Interviewer: Our target is a DUF4160 domain-containing protein from Gemmatimonadota, and the binder is a nanobody. The site sets an awkward chemical problem: greasy leucines, alanines and prolines lie among charged and polar groups, and a neighbouring loop exposes its backbone. A binder has to cover the grease without stranding the polar groups. Here are the two chains, each numbered sequentially from its first residue.

Target sequence: MAVWKQIIAGCEVKIHNVDHRPPHCHAVVVGRDLRIDLRTLEVLNPPPKQLPPPLLRGLAECQAELLGAWDRVKVVPSGSSPGVW

Starting nanobody sequence: QVQLVESGGGLVQPGGSLRLSCAASGSDFILSIMGWYRQAPGKQRELVAHINNYGSTYYADSVKGRFTISRDNAKNTVYLQMNSLKPEDTAVYYCNELVIVEDPDDPDSARPYHSWGQGTQVTVSS

Modelled complex:
């Protein structure tokens, strides 16, 4: 499930409805599922850090919308033992 | 080289107002995404607001309705008007510039490039 999904520069970009910090989207670029930080637009993982310029420009243009969508995400702890659940 | 100089911080009572300014030099300001981040003691730096080169804005939920970001491209300056300030707004506020840098040797590759100011302290206290 996604709180946001669109095609940007031929790439599927989405924000999951449940995910970990930091705020990020998932983009499929040449068959690879990249996690991109919504605040910085840097690739979190996997490497390499570079993106096709049309994709990066499209993300930048939509950045406010993407961050607004992240505010609807249920944020969960990333990979640590949950002391409270 | 890009330099970002923040000003306008200070000590203010709860409910008060401050206006932060960030003057940019050495950059192509018109093409930039400008932002304000803040960091309170013991916390991670968090995005407060940003404004892209077309004027589209984002605000963190904690500041919506109280803070306004704006830019003056003629002065290469971005502003943060902070109203109805609360003790929770106490932090060092940092100006940020984001530009997209294309690899001159690979036309299919680009990355974001960030520049940061030194920070200006905002303290909201009785």
């Amino acid at each position: 499930m996604a709180v946001w999904k669109q095609i940007i520069a031929g790439c599927e970009v989405k924000i999951h409805n449940v995910d970990h910090r930091p705020p990020h989207c998932h983009a499929v670029v040449v068959g690879r599922d990249l996690r991109i930080d919504l605040r910085t637009l840097e690739v979190l993982n996997p490497p390499p850090k570079q993106l096709p310029p049309p994709l990066l420009r499209g993300l930048a243009e939509c950045q406010a919308e993407l961050l607004g969508a992240w505010d609807r995400v249920k944020v969960v702890p990333s990979g640590s033992s949950p002391g409270v659940w | 080289q890009v330099q970002l100089v923040e000003s306008g911080g200070g000590l203010v009572q709860p409910g008060g107002s401050l206006r932060l300014s960030c003057a940019a030099s050495g950059s192509d300001f018109i093409l930039s995404i400008m932002g304000w981040y803040r960091q309170a003691p013991g916390k991670q730096r968090e995005l407060v607001a940003h404004i892209n080169n077309y004027g589209s804005t984002y605000y963190a939920d904690s500041v919506k309705g109280r803070f306004t970001i704006s830019r003056d491209n003629a002065k290469n300056t971005v502003y943060l008007q902070m109203n109805s300030l609360k003790p929770e707004d106490t932090a060092v506020y940092y100006c940020n510039e984001l530009v997209i840098v294309e690899d001159p040797d690979d036309p299919d590759s680009a990355r974001p490039y960030h520049s940061w100011g030194q920070g200006t302290q905002v303290t909201v206290s009785s």

How does the starting design meet that surface, and what do your answers rest on?

Designer: Everything here, structures and outcomes alike, is computed: each effect is a structure prediction model's score of the interface, and no experiment has confirmed any of it. In the starting model, the binder's CDR3 does much of the work. Its Leu98, Pro112 and His114 cover the target loop around Thr40 and Leu41, while its Ile100 and Glu102 reach target Arg57, Glu102 through a salt bridge. CDR2 lies along a target helix, with His50 on Gln63 and Tyr58 on Ala64 and Leu67. The starting design is the first reference.

Interviewer: Take trial 1, which pairs Y59R in CDR2 with D108V in CDR3. Is binding to the target enhanced by the double variant?

Designer: No, it is predicted to be essentially unaltered, so the reference stays. Residue 59 has no steady target contact as Tyr or as Arg. At 108, Asp only grazes target Leu51, Pro52 and Pro53, whereas Val settles against Leu51 and Pro52. A nonpolar side chain plausibly suits that patch, but the extra contact brings no clear predicted gain. Nearby, Ser109 loses its contact with target Gln50 and Pro112 loses Leu56, which may offset it.

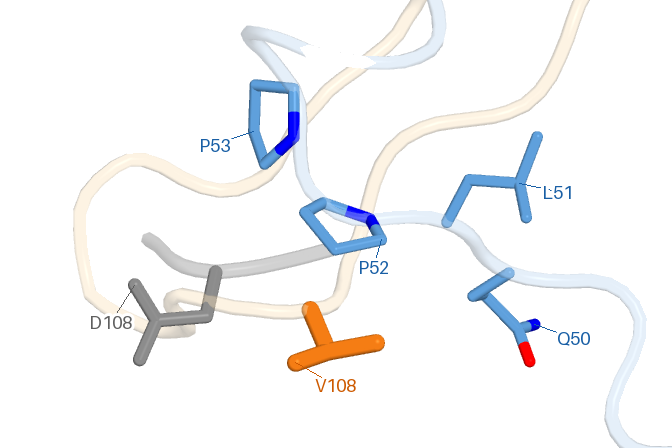
D108V beside target residues Gln50, Leu51, Pro52 and Pro53, with the old side chain in gray, the new one in orange and the target in blue. Each close-up shows one of several predicted models, with close polar atoms joined by dashes; the description keeps to bonds found in a majority of the models.

Interviewer: Trial 2 returns to that CDR2 position with Y59F. I wonder if you could help me understand its effect on how well the binder recognises the target.

Designer: Recognition looks essentially the same in the prediction, and the reference is unchanged. The mutation removes a hydroxyl from a side chain that has no steady contact with the target before or after. With no partner there, the hydroxyl probably has little to contribute.

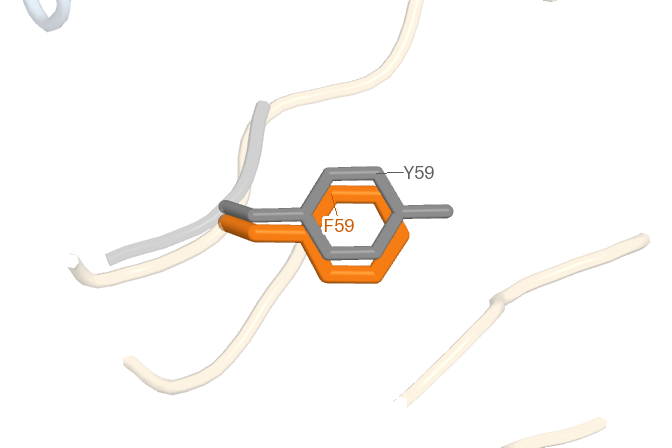
Y59F on the binder, with no target residue close enough to be drawn.

Interviewer: In trial 3, H114K changes the end of CDR3. Does the variant weaken or strengthen the association of the binder with the target?

Designer: It weakens it, by a large predicted margin, so the reference stands. In the reference, the His114 side chain hydrogen-bonds to the backbone of target Thr40 and rests against that residue. With Lys, the model no longer settles on a placement it trusts, so there are no new contacts to interpret. A long, flexible, charged chain is probably a poor substitute for a compact ring that both packs and hydrogen-bonds.

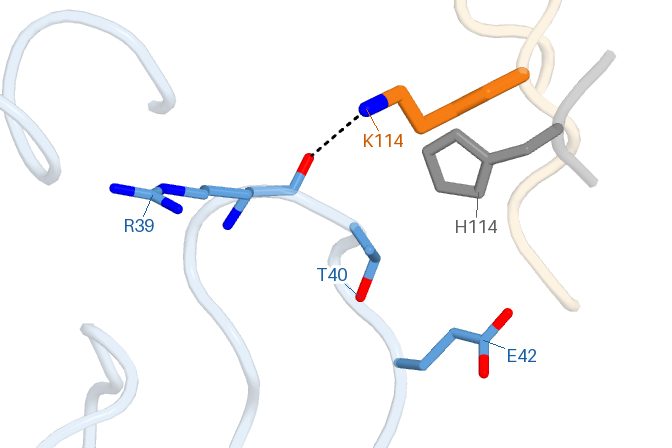
H114K beside target residues Arg39, Thr40 and Glu42.

Interviewer: Trial 4 is H50M, in CDR2. Rate it: helps, hurts, or neutral?

Designer: Helps, according to the prediction, and the H50M design becomes the new reference. His50 touches only target Gln63; Met50 keeps that contact and adds Leu67. A flexible, nonpolar side chain suits a leucine neighbour, which may be the source of the gain. Elsewhere, binder Tyr58 picks up target Gly68, while Leu47 gives up its contact with Arg39.

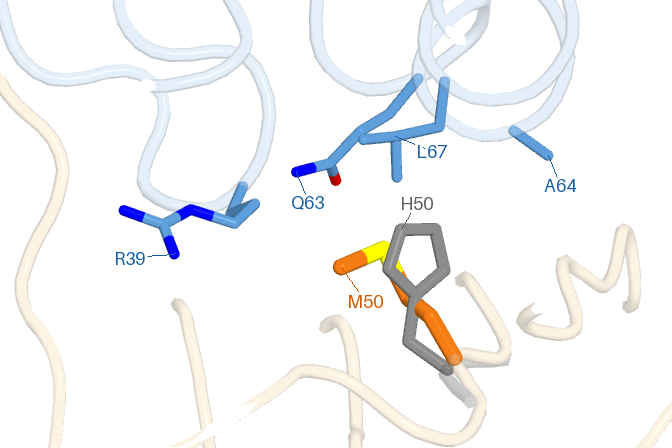
H50M beside target residues Arg39, Gln63, Ala64 and Leu67.

Interviewer: Now trial 5, T57N, also in CDR2. Predict the direction in which it shifts affinity for the target.

Designer: Neither direction; affinity is likely unchanged, and the reference is kept. Thr57 sits at the margin, only brushing target Ala64, and Asn57 does the same. Exchanging one small polar side chain for another at so light a contact probably leaves little to win or lose.

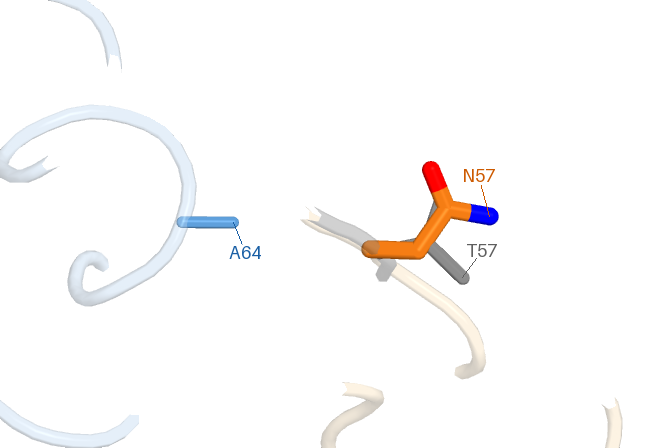
T57N beside target residue Ala64.

Interviewer: Trial 6 is Y54F, again in CDR2. Were the binder to carry it, how would it fare against the target relative to the reference?

Designer: Likely on par with the reference, which therefore stays. Tyr54 lies against target Glu61, and Phe54 holds the same contact. The ring appears to supply what this position offers, with the hydroxyl adding little that the model can detect.

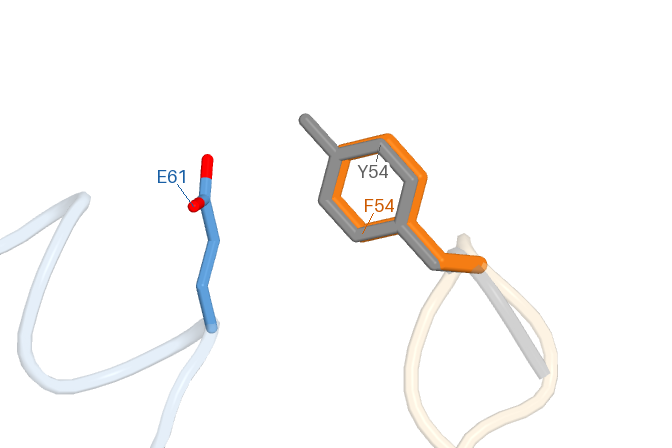
Y54F beside target residue Glu61.

Interviewer: Trial 7 combines Y58V in CDR2 with P112M in CDR3. Is binding to the target enhanced by this variant?

Designer: No, it is predicted to be greatly diminished, and the reference is retained. Before the change, Tyr58 covers target Ala64, Leu67 and Gly68 and hydrogen-bonds to Asp71, while Pro112 sits on Leu41, Glu42 and Leu56. Afterwards the model has no reliable placement for either new side chain. Val cannot replace a tyrosine's side-chain hydrogen bond, which may be part of the loss, but this trial cannot divide the blame between the two mutations.

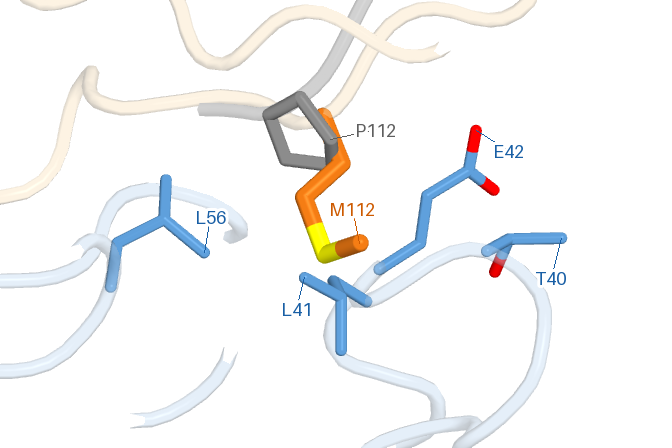
P112M, laid onto the earlier design's pose, beside target residues Thr40, Leu41, Glu42 and Leu56.

Interviewer: In trial 8, P112G and H114F go in together, both in CDR3. I wonder if you could help me understand their effect on how well the binder recognises the target.

Designer: Recognition suffers badly in the prediction, so the reference holds. Gly112 has no side chain to cover the loop and is left just grazing target Leu56, without Leu41 or Glu42. Phe114 still packs on Thr40 but loses the hydrogen bond to its backbone, as a hydrocarbon ring must. Either loss could matter, and the pair doesn't reveal which counts for more.

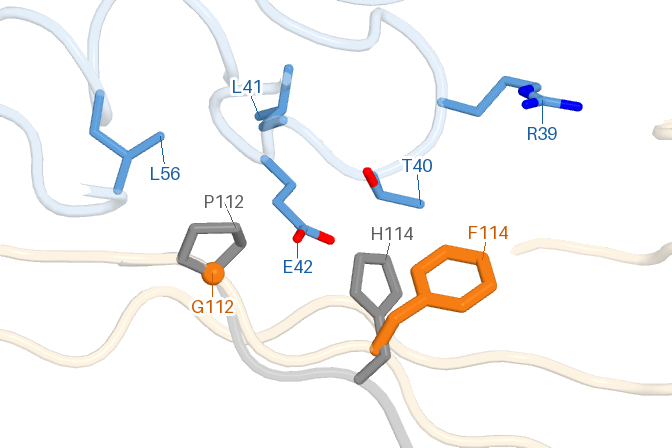
P112G and H114F beside target residues Arg39, Thr40, Leu41, Glu42 and Leu56.

Interviewer: Trial 9 puts a single mutation, P112N, at that CDR3 position. Does it weaken or strengthen the association of the binder with the target?

Designer: It weakens it, again by a large predicted margin, and the reference remains. Pro112 covers target Leu41, Glu42 and Leu56; with Asn112 the model gives no dependable placement. A polar amide is probably a poor match for a spot lined by two leucines. Here the loss does belong to position 112 alone.

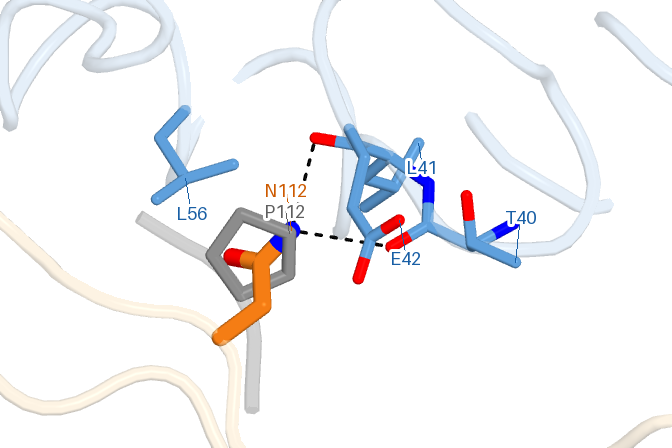
P112N beside target residues Thr40, Leu41, Glu42 and Leu56.

Interviewer: Trial 10 moves to CDR1 with L31R and I33T. Rate the pair: helps, hurts, or neutral?

Designer: Helps, the model predicts, and the design with both mutations, on top of H50M, is the new reference. The contacts don't explain why. Residue 31 has no steady target contact as Leu or as Arg. Ile33 packs on target Ala60, whereas Thr33 merely grazes Gln63, and binder Leu98 lets go of Thr40. On paper the interface loses contacts, so I would credit the pair jointly and leave the cause open.

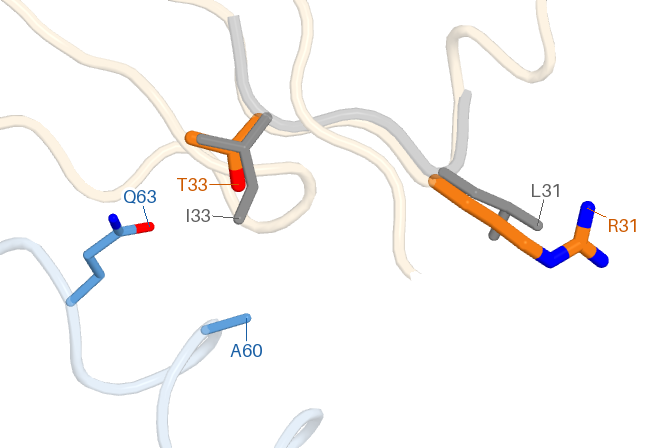
I33T and L31R beside target residues Ala60 and Gln63.

Interviewer: Trial 11 is Y58L, in CDR2. Predict the direction in which it shifts affinity for the target.

Designer: Downward; affinity likely drops a long way, and the reference is unchanged. Leu58 still packs on target Ala64 and Leu67, but contact with Gly68 and the hydrogen bond to Asp71 are gone. Since much of the greasy contact survives, the missing polar link is a reasonable suspect.

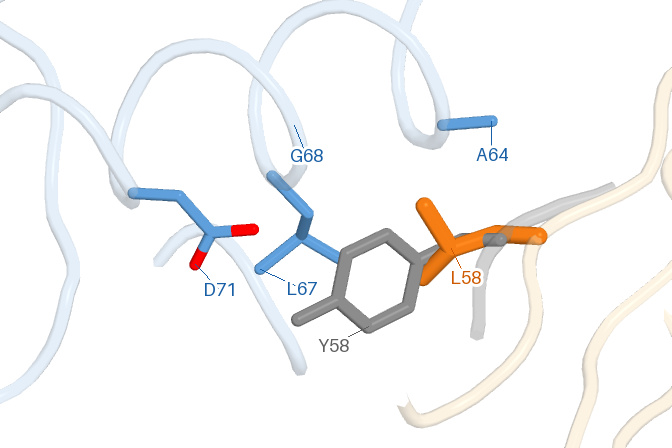
Y58L beside target residues Ala64, Leu67, Gly68 and Asp71.

Interviewer: For trial 12 we have I30S in CDR1. Were the binder to carry it, how would it fare against the target relative to the reference?

Designer: Likely on par with the reference, which stays in place. Neither Ile30 nor Ser30 makes a steady contact with the target. Even a switch from greasy to polar probably matters little to the interface at a position that doesn't touch it.

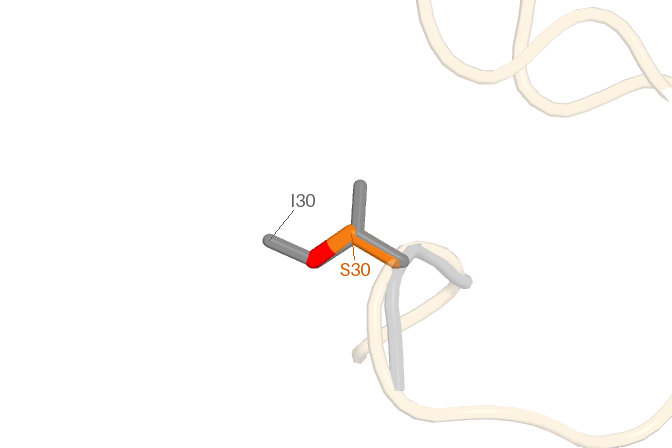
I30S on the binder, with no target residue close enough to be drawn.

Interviewer: Trial 13 tests Y58V by itself. Is binding to the target enhanced by this variant?

Designer: No, it is predicted to be diminished, plainly though not as drastically as with Y58L, and the reference is kept. Val58 retains target Ala64 and Leu67 but, like Leu58, loses Gly68 and the hydrogen bond to Asp71. The two aliphatic variants share the same missing contacts, which supports the idea that this position needs more than grease.

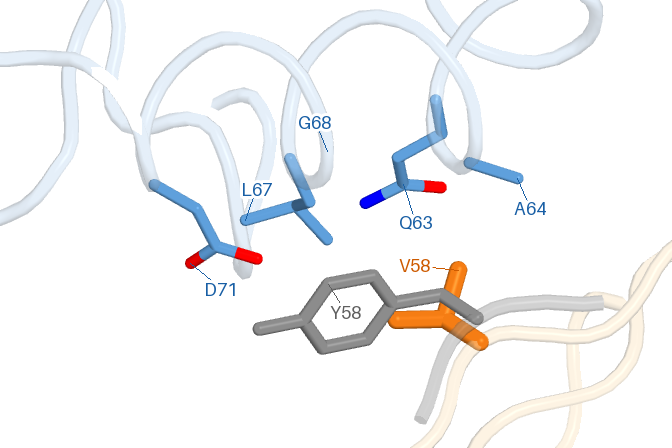
Y58V beside target residues Gln63, Ala64, Leu67, Gly68 and Asp71.

Interviewer: Trial 14 is L98Y, in CDR3. I wonder if you could help me understand its effect on how well the binder recognises the target.

Designer: Recognition improves in the prediction, and the L98Y design becomes the new reference. Leu98 packs only on target Leu41. Tyr98 keeps that contact, also packs on Gln63 and hydrogen-bonds to it. An aromatic side chain with a polar end can serve a leucine and a glutamine together, which likely accounts for the gain.

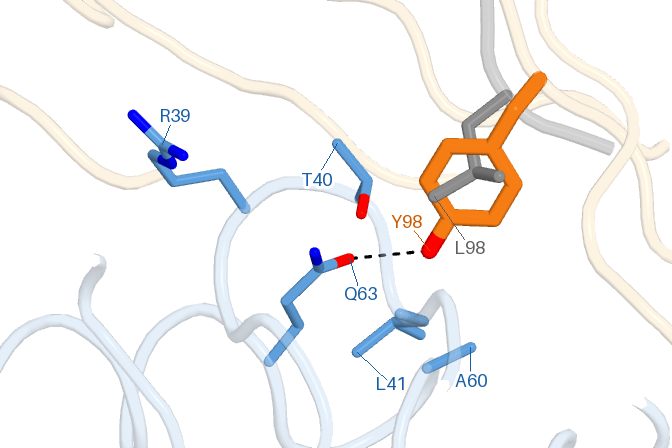
L98Y beside target residues Arg39, Thr40, Leu41, Ala60 and Gln63.

Interviewer: Trial 15 is P107Y, also in CDR3. Does it weaken or strengthen the association of the binder with the target?

Designer: It does neither, as far as the model can tell, so the reference stands. Pro107 only grazes target Pro53, and Tyr107 has no steady contact at all. Giving up so faint a touch probably costs little, and the larger ring finds no lasting partner to repay the change.

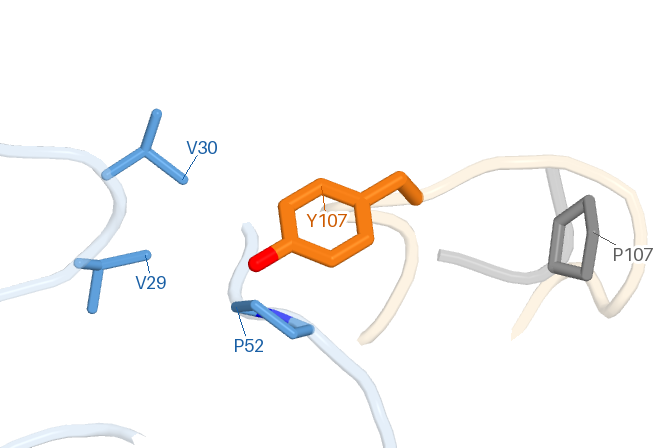
P107Y, with the old binder laid onto the new pose, beside target residues Val29, Val30 and Pro52.

Interviewer: Trial 16 brings N52Y into CDR2. Rate it: helps, hurts, or neutral?

Designer: Hurts, and the predicted loss is large; the reference is retained. Asn52 lightly touches target Ala60 and Glu61. Tyr52 gains far more on paper, packing on Gln63 and Ala64 and hydrogen-bonding to the backbone of Ala64. Yet binder Met50 loses Leu67. The bulky ring may be disturbing its neighbour, though that one lost contact hardly explains so large a drop.

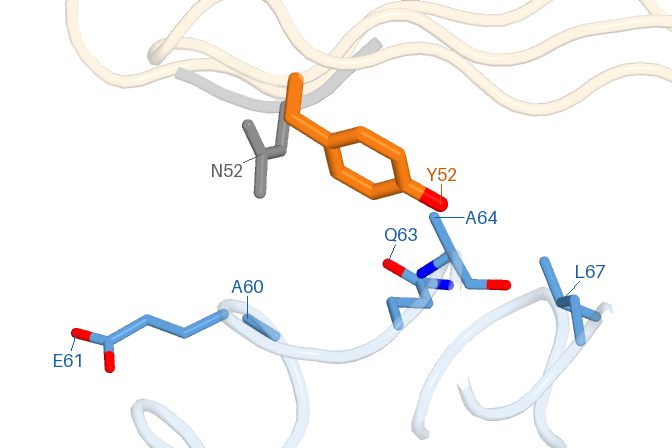
N52Y beside target residues Ala60, Glu61, Gln63, Ala64 and Leu67.

Interviewer: Trial 17 is P107S, in CDR3. Predict the direction in which it shifts affinity for the target.

Designer: Neither direction; affinity is likely unchanged, and the reference stays. Ser107 grazes target Pro53 just as Pro107 does. The backbone of binder Ala110 gains a hydrogen bond to Gln50, but no clear predicted benefit follows. With Tyr also neutral here, the position looks tolerant.

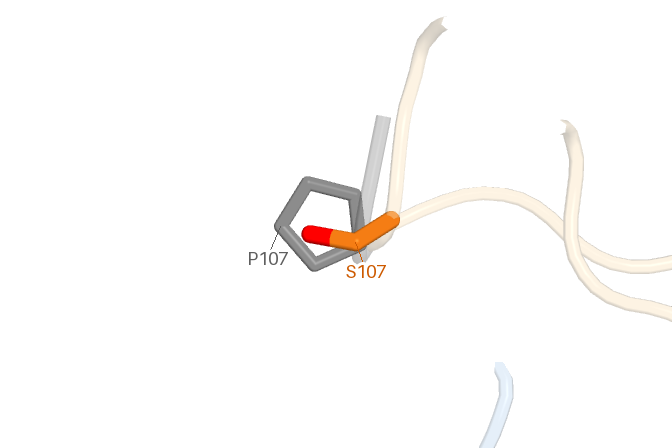
P107S on the binder, with no target residue close enough to be drawn.

Interviewer: Which design is the overall best, then, and how does it compare with the start?

Designer: It is the reference set by L98Y, carrying L31R, I33T, H50M and L98Y together. It is predicted to be far better than the starting design, with a confident modelled interface.

Final nanobody sequence: QVQLVESGGGLVQPGGSLRLSCAASGSDFIRSTMGWYRQAPGKQRELVAMINNYGSTYYADSVKGRFTISRDNAKNTVYLQMNSLKPEDTAVYYCNEYVIVEDPDDPDSARPYHSWGQGTQVTVSS

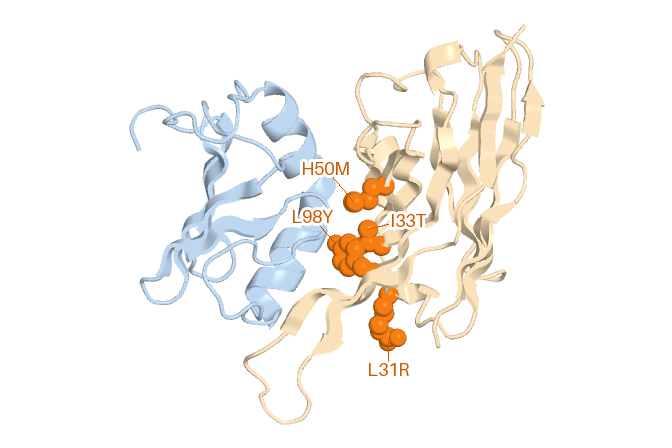
The whole final complex, with the target in pale blue, the binder in pale orange and the side chains that differ from the start as orange spheres.

Interviewer: What does this target want from a binder?

Designer: The predictions favor a tyrosine at 58, greasy enough for target Ala64 and Leu67 and polar enough to hydrogen-bond with Asp71; Leu and Val keep the first property and lose the second. At 50 they favor a flexible nonpolar chain such as Met, reaching both Gln63 and Leu67. At 98 they favor Tyr, which packs on Leu41 and hydrogen-bonds to Gln63.

At the end of CDR3, they favor keeping Pro112 over Leu41, Glu42 and Leu56, and His114 on Thr40. Asn at 112 and Lys at 114 each look costly alone; Gly or Met at 112 and Phe at 114 appear only in losing pairs, so their separate effects are unknown. Glu102's salt bridge with Arg57 persists in the final model, but no trial tests it.

Avoid a bulky ring at 52, even one that adds contacts of its own. Positions 30, 57, 59 and 107 tolerate the changes tried, and Phe serves as well as Tyr at 54. The CDR1 pair, L31R with I33T, is worth keeping together, since neither its cause nor its separate shares are known. The broader lesson is that counting contacts isn't enough: what seems to matter is matching grease with grease, giving polar groups a partner, and leaving good neighbours undisturbed.